# Substitutions in a nanobody against Pcc1

The target was transcription factor Pcc1 from Euryarchaeota.

Target sequence: MMHEAIFTFETPDTGVIVRSLLPEAETDGAGRSWGTITETSESSFEIRIRAEDLTALRAALNTWLRLVQIAEEMVQTTKKAGRTNE

Starting nanobody, numbered sequentially rather than by an antibody scheme: QWQLVESGGGLVQAGGSLRLSCTASGFTLSDYLTAWYRQTAGNEREWVAFIYSGRVKVYAKSVKGRFTISRDNAKNTVYLQMNSLKPEDTAVYYCATEDLDDDDGGPDHWGQGTPVTVSS

Co-folded model of the target and the binder:
Amino acid sequence: MMHEAIFTFETPDTGVIVRSLLPEAETDGAGRSWGTITETSESSFEIRIRAEDLTALRAALNTWLRLVQIAEEMVQTTKKAGRTNE
Amino acid sequence: QWQLVESGGGLVQAGGSLRLSCTASGFTLSDYLTAWYRQTAGNEREWVAFIYSGRVKVYAKSVKGRFTISRDNAKNTVYLQMNSLKPEDTAVYYCATEDLDDDDGGPDHWGQGTPVTVSS
Repeated sequence: MMHEAIFTFETPDTGVIVRSLLPEAETDGAGRSWGTITETSESSFEIRIRAEDLTALRAALNTWLRLVQIAEEMVQTTKKAGRTNE
Repeated sequence: QWQLVESGGGLVQAGGSLRLSCTASGFTLSDYLTAWYRQTAGNEREWVAFIYSGRVKVYAKSVKGRFTISRDNAKNTVYLQMNSLKPEDTAVYYCATEDLDDDDGGPDHWGQGTPVTVSS
């Protein structure tokens, strides 16, 4: 049985986070789950997760939440270092 | 002892609003991902909303645009503002904390739950 969950993330750092995570979405799906990431506005994006069972769905969600946390922490570190342009 | 205590549940008419609170004692909520889950009779608990870092909020599609999660670090409290309530939002609402490093993981700590009933 295939399980699906869709989550909306709201953050001012949407663009940077989505750009950082796109490669993970394209290589994700080895094993029991699949995930996609879609920017929906300047301050929101969606992650859609498909998994073979609820355990895999929870593991995949936790993985995506961890990746978003790391990306957000990197954005905050860059802002504290005073970088304003790429 | 470490505790999570939910409050603010009750009976409300469809279209109404409720604000749930989850206060931690014995530990600091901002050290964890804090989540709201809900459970209807005979079903597994489902994800509603998460907050971490204070800058990232996550919502299930079914509540996006109607519910807002927030945190007050000074009060060690997470809130769930529920607007435009529907009868299908009727459930026991649970606050929980999660450690994202746990691959097996559901939440590590749960509150006792606060019941919400939305009548037509």

All structures and outcomes here were computed, not measured.

## K57V

The binder's Lys57, in CDR2, shared a backbone hydrogen bond with target Glu10. Against the starting design, K57V likely won on binding and became the incumbent. Val57 kept that bond and also rested against Glu10, so closer packing on this target strand may explain the gain.

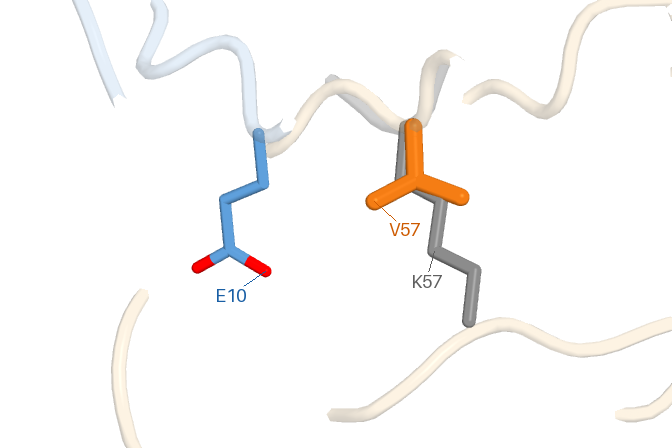
K57V beside target Glu10, with the old side chain gray, the new one orange and target residues blue. Each close-up shows one of several predicted models, with close polar atoms joined by dashes; the text goes by what most predictions agree on, which may be fewer bonds.

## L100V

Leu100, in CDR3, lay against the target's helical Leu65, Arg66 and Gln69, with a backbone hydrogen bond to Arg66. For predicted binding, L100V was very harmful. The candidate could not be placed reliably, perhaps because valine was too short to reach across that surface.

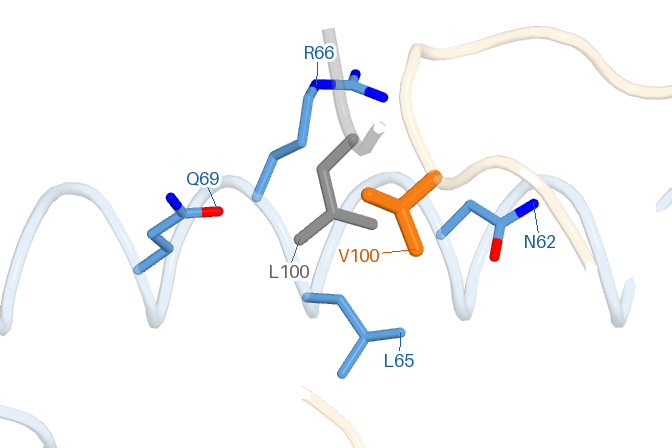
L100V with target Asn62, Leu65, Arg66 and Gln69.

## Y52A

Tyr52, in CDR2, covered target Leu65, Val68 and Gln69 and hydrogen-bonded to the Leu65 backbone. Given Y52A, the candidate was expected to fall far short of the incumbent in binding. No dependable pose emerged. A methyl group probably left too much of this largely nonpolar patch uncovered.

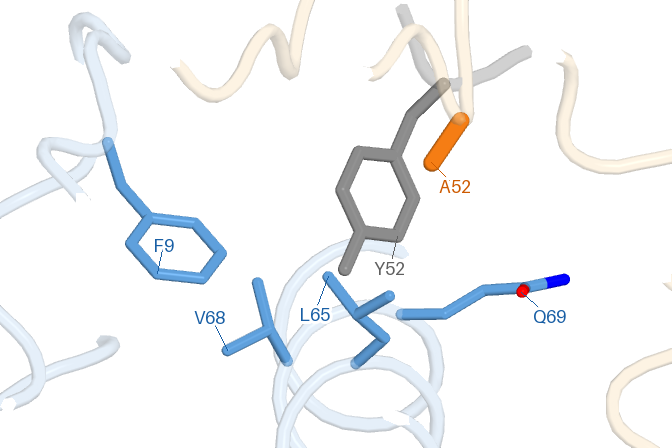
Y52A with target Phe9, Leu65, Val68 and Gln69.

## L100N

L100N put an amide where the binder's Leu100 met target Leu65, Arg66 and Gln69. The substitution seemed to hurt predicted binding badly, leaving the pose uncertain. Asparagine is roughly leucine-shaped but polar, which suggested that this position needed a hydrophobic surface.

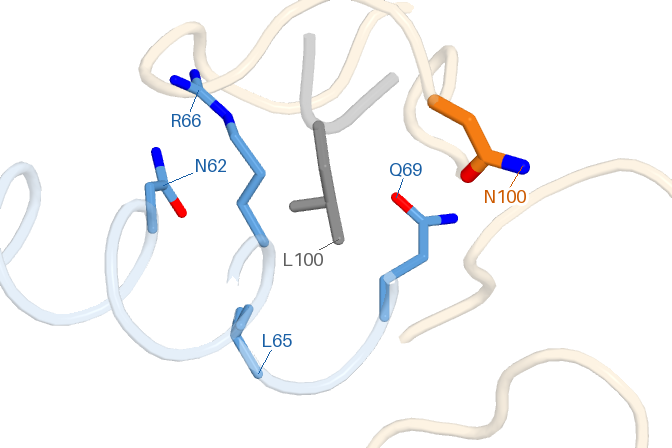
L100N laid onto the incumbent's pose, with target Asn62, Leu65, Arg66 and Gln69.

## L100G

L100G removed the same binder side chain from the target helix altogether. Against the incumbent, it likely lost on binding by a wide margin. The model settled on no clear arrangement. Glycine offered nothing to pack with and may also have loosened CDR3.

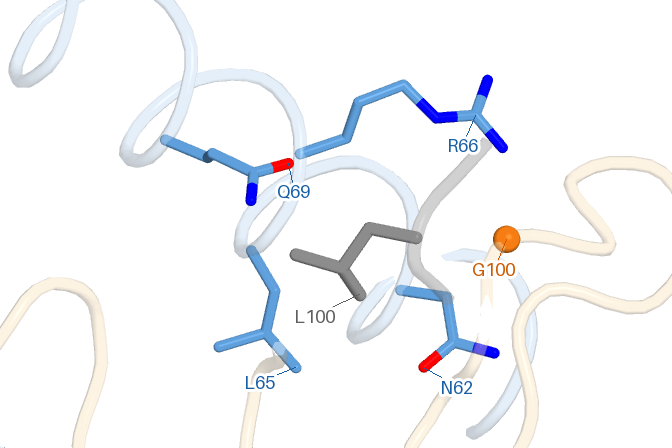
L100G laid onto the incumbent's pose, with target Asn62, Leu65, Arg66 and Gln69.

## L33W

Leu33, in CDR1, only grazed target Leu65. For modelled binding, L33W was very harmful. Trp33 did pack against Leu65, and binder Arg55 gained a salt bridge to target Glu72. However, binder Tyr52 lost its packing and hydrogen bond with Leu65, and binder Phe50 left target Phe7. The bulky indole probably displaced more useful neighbors.

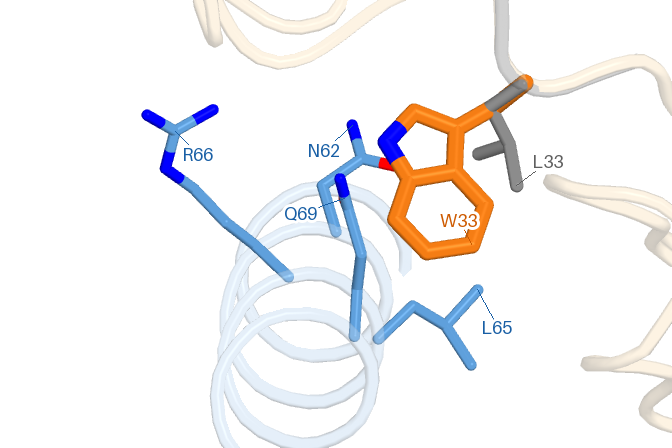
L33W, with the old binder laid onto the new pose, near target Asn62, Leu65, Arg66 and Gln69.

## L100W

L100W enlarged the CDR3 residue that lay on target Leu65, Arg66 and Gln69. This candidate was expected to bind far less well than the incumbent, and it yielded no trustworthy pose. Hydrophobicity alone was apparently insufficient, and leucine's size and shape seemed to matter too.

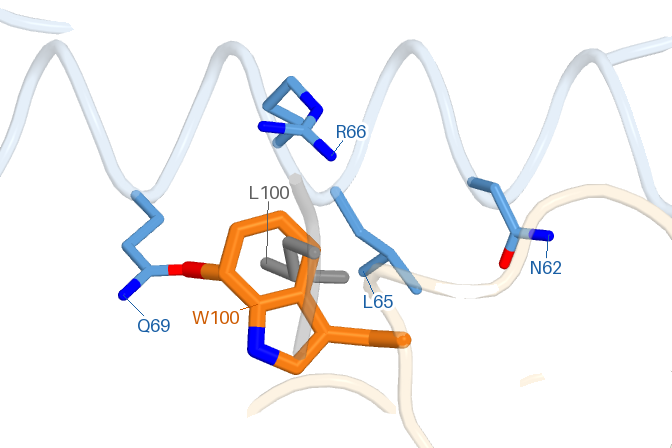
L100W with target Asn62, Leu65, Arg66 and Gln69.

## V57I

The binder's Val57 touched target Glu10 and paired with its backbone. V57I seemed to hurt predicted binding severely. With no reliable pose, contacts could not explain why an extra carbon cost so much. Both residues favor strands, so strand propensity alone was unlikely to account for valine's advantage.

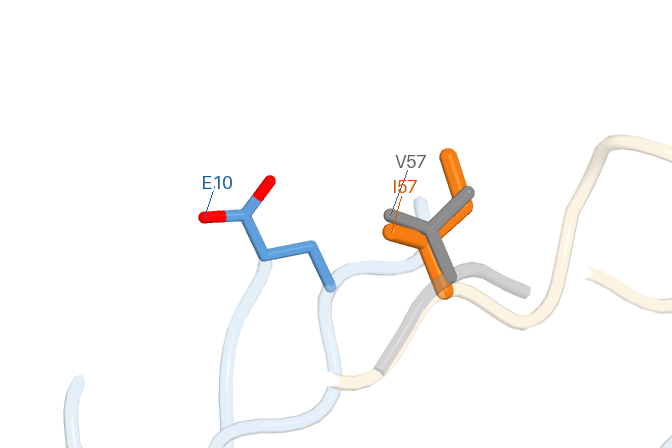
V57I laid onto the incumbent's pose, beside target Glu10.

## Y52L+G106Y

The binder's Tyr52 contacted target Leu65, Val68 and Gln69, while Gly106 in CDR3 just brushed target Asn62. Against the incumbent, Y52L+G106Y likely won on binding, and both substitutions were carried forward alongside K57V.

Leu52 packed against target Leu65 and Val68 without tyrosine's hydrogen bond, and Tyr106 leaned on target Arg58. Binder Leu33 settled onto target Leu65, and binder Leu100 and Asp102 gained backbone hydrogen bonds to target Asn62, although binder Ala60 left target Phe7. Leucine plausibly preserved the nonpolar cover while the new ring extended the interface, but neither substitution was tested alone.

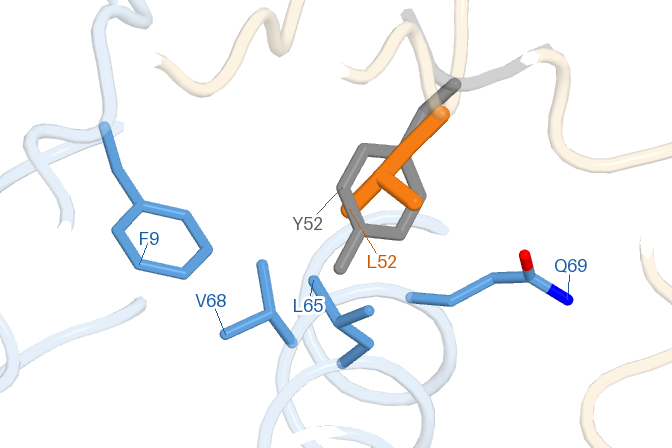
Y52L with target Phe9, Leu65, Val68 and Gln69.

## Y59G

Tyr59, in CDR2, paired with the backbone of target Thr8 and rested against target Glu10. For predicted binding, Y59G was harmful. Gly59 kept its backbone bonding to Thr8, binder Ala60 regained target Phe7, and binder Asp102 added a backbone hydrogen bond to target Arg66. These apparently did not offset the lost ring packing and a more flexible strand.

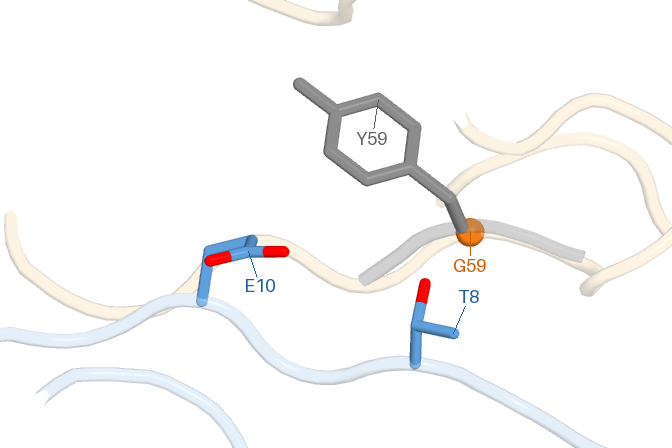
Y59G with target Thr8 and Glu10.

## V58F

Val58, in CDR2, sat against Phe7 and Phe9 on the target strand. Given V58F, the candidate was expected to fall far short of the incumbent in binding. Phe58 touched the same rings, but binder Phe50 traded target Phe7 and Leu61 for Phe9, and binder Trp47 lost target Leu57. The added bulk probably disrupted an already filled hydrophobic cluster.

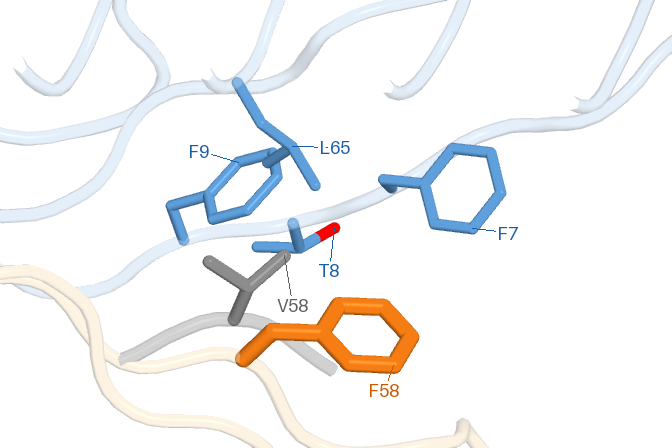
V58F with target Phe7, Thr8, Phe9 and Leu65.

## D102N

Asp102, in CDR3, made a backbone hydrogen bond to target Asn62. D102N seemed to do essentially nothing to predicted binding and was not kept. Asn102 had no persistent target contact, while binder Val56 gained a backbone hydrogen bond to target Glu72. The negative charge appeared dispensable.

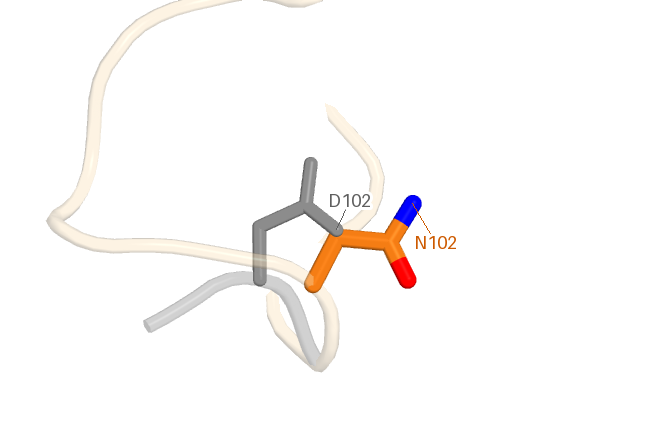
D102N, with no target residue near enough to be drawn.

## L100H+G105L

In CDR3, Leu100 packed against target Leu65, Arg66 and Gln69 and made a backbone hydrogen bond to Asn62, while Gly105 skimmed target Arg58 and Asn62. Against the incumbent, L100H+G105L likely lost on binding.

His100 exchanged leucine's contacts for a hydrogen bond to target Gln69, and Leu105 hardly reached target Arg58. Binder Arg55 gained packing with target Gln76, but binder Phe50 and Asp102 lost their respective contacts with target Phe7 and Asn62. Lost leucine packing would fit the other results at position 100, though G105L could have contributed.

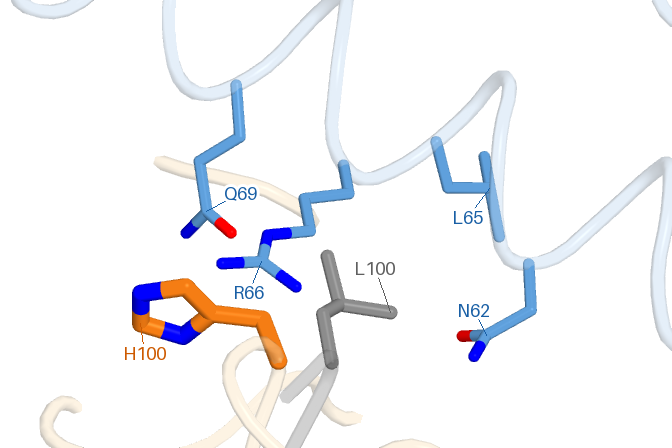
L100H with target Asn62, Leu65, Arg66 and Gln69.

## R55G

Arg55, in CDR2, touched target Pro12 and formed a salt bridge with Asp13, but also sat near the target's positively charged Lys79. For predicted binding, R55G was beneficial, and this candidate became the incumbent.

Binder Gly54, Gly55 and Val56 now made backbone hydrogen bonds to target Glu72, and binder Ser53 bonded to target Gln69, while binder Leu100 lost its bond to target Asn62. Glycine probably let the turn wrap around the Glu72 carboxylate and relieved charge repulsion, together outweighing the salt bridge.

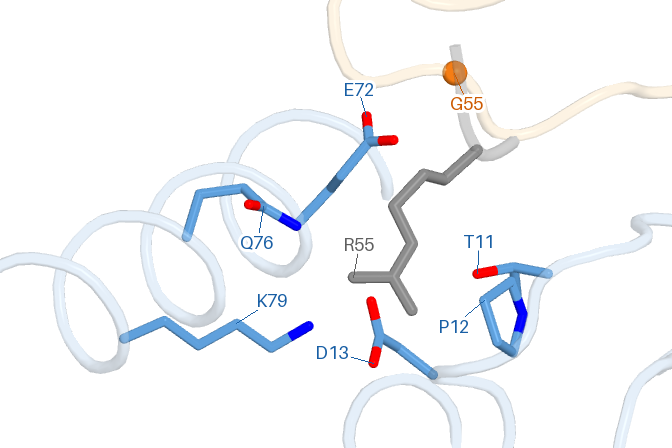
R55G with target Thr11, Pro12, Asp13, Glu72, Gln76 and Lys79.

## E98D

Glu98, in CDR3, made only glancing contact with target Asn62. Given E98D, the candidate was expected to roughly equal the incumbent in binding, and it was not adopted. Asp98 was just as peripheral, so shortening the side chain presumably had little to disturb.

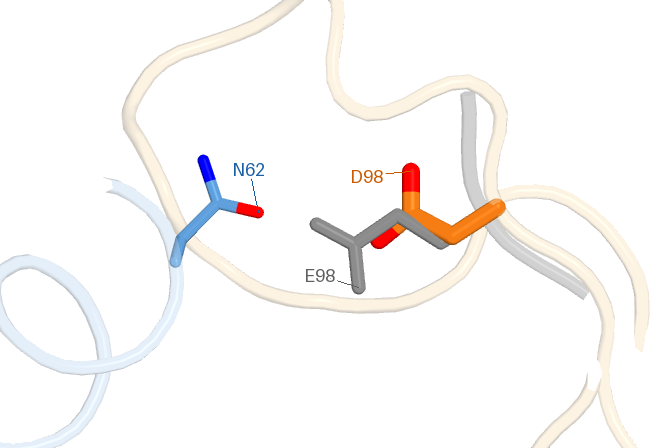
E98D beside target Asn62.

## F50L+Y59R

In CDR2, Phe50 lay on target Leu61 and Leu65, while Tyr59 paired with target Thr8 and touched Glu10. F50L+Y59R seemed to hurt predicted binding greatly.

Arg59 kept the backbone pairing and formed a salt bridge with target Glu10, but Leu50 reached only target Leu65. Binder Trp47 lost target Leu57 and Arg58, and binder Val57 stopped packing against Glu10. The salt bridge apparently could not compensate for thinner packing, although the blame could not be divided between the substitutions.

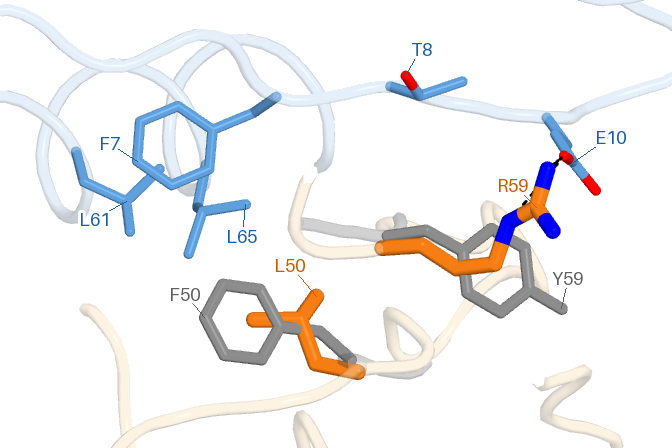
F50L+Y59R with target Phe7, Thr8, Glu10, Leu61 and Leu65.

## G54R

Gly54, in the CDR2 turn, made a backbone hydrogen bond to target Glu72. Against the incumbent, G54R likely tied on binding and was not kept. Arg54 lay along target Glu72, Glu73 and Gln76, hydrogen-bonding to Gln76, and binder Trp47 picked up target Leu54. The turn's backbone bonds to Glu72 disappeared, so gains and losses probably cancelled.

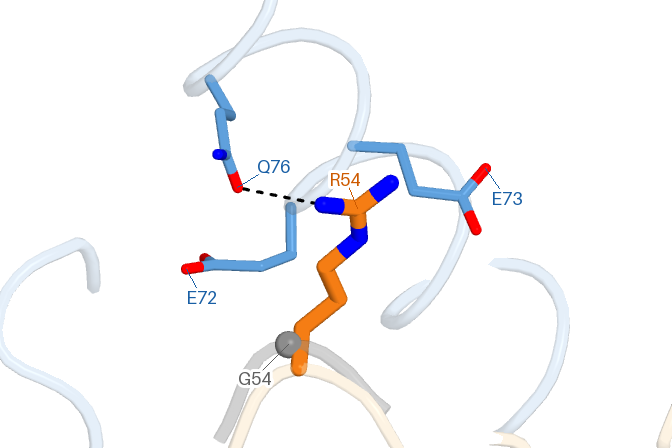
G54R with target Glu72, Glu73 and Gln76.

## Y52L+R55G+K57V+G106Y

The best design overall carried these substitutions. It had a confidently modelled interface and was predicted to bind far better than the start.

Final sequence: QWQLVESGGGLVQAGGSLRLSCTASGFTLSDYLTAWYRQTAGNEREWVAFILSGGVVVYAKSVKGRFTISRDNAKNTVYLQMNSLKPEDTAVYYCATEDLDDDDGYPDHWGQGTPVTVSS

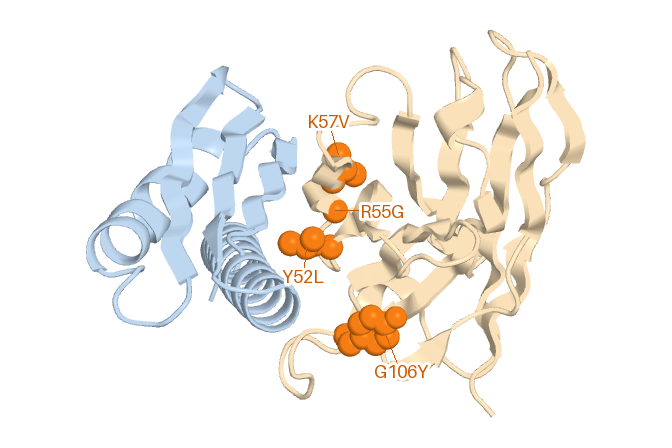
The final complex, with the target pale blue, the binder pale orange and side chains that differ from the start as orange spheres.

## What the predictions favored against Pcc1

Along the target strand, the predictions favored backbone pairing of binder Val57, Tyr59 and Lys61 with target Glu10, Thr8 and Ile6, respectively. Valine suited position 57 better than lysine or isoleucine, and tyrosine suited 59 better than glycine.

Over the target's hydrophobic face, including Phe7, Phe9, Leu61, Leu65 and Val68, they favored closely fitted nonpolar binder residues: leucines at 33, 52 and 100, valine at 58, and the retained aromatics Trp47 and Phe50. At the edges, the preferred design had a glycine-rich turn offering its backbone to target Glu72, and Tyr106 against target Arg58, though that tyrosine was only introduced together with Leu52. Binder positions 54, 98 and 102 tolerated the substitutions tried.

The predictions argued against replacing the binder's Leu100, stripping the side chain from 52 or 59, or forcing large rings into 33 or 58. They also gave no support for trading hydrophobic packing for a salt bridge.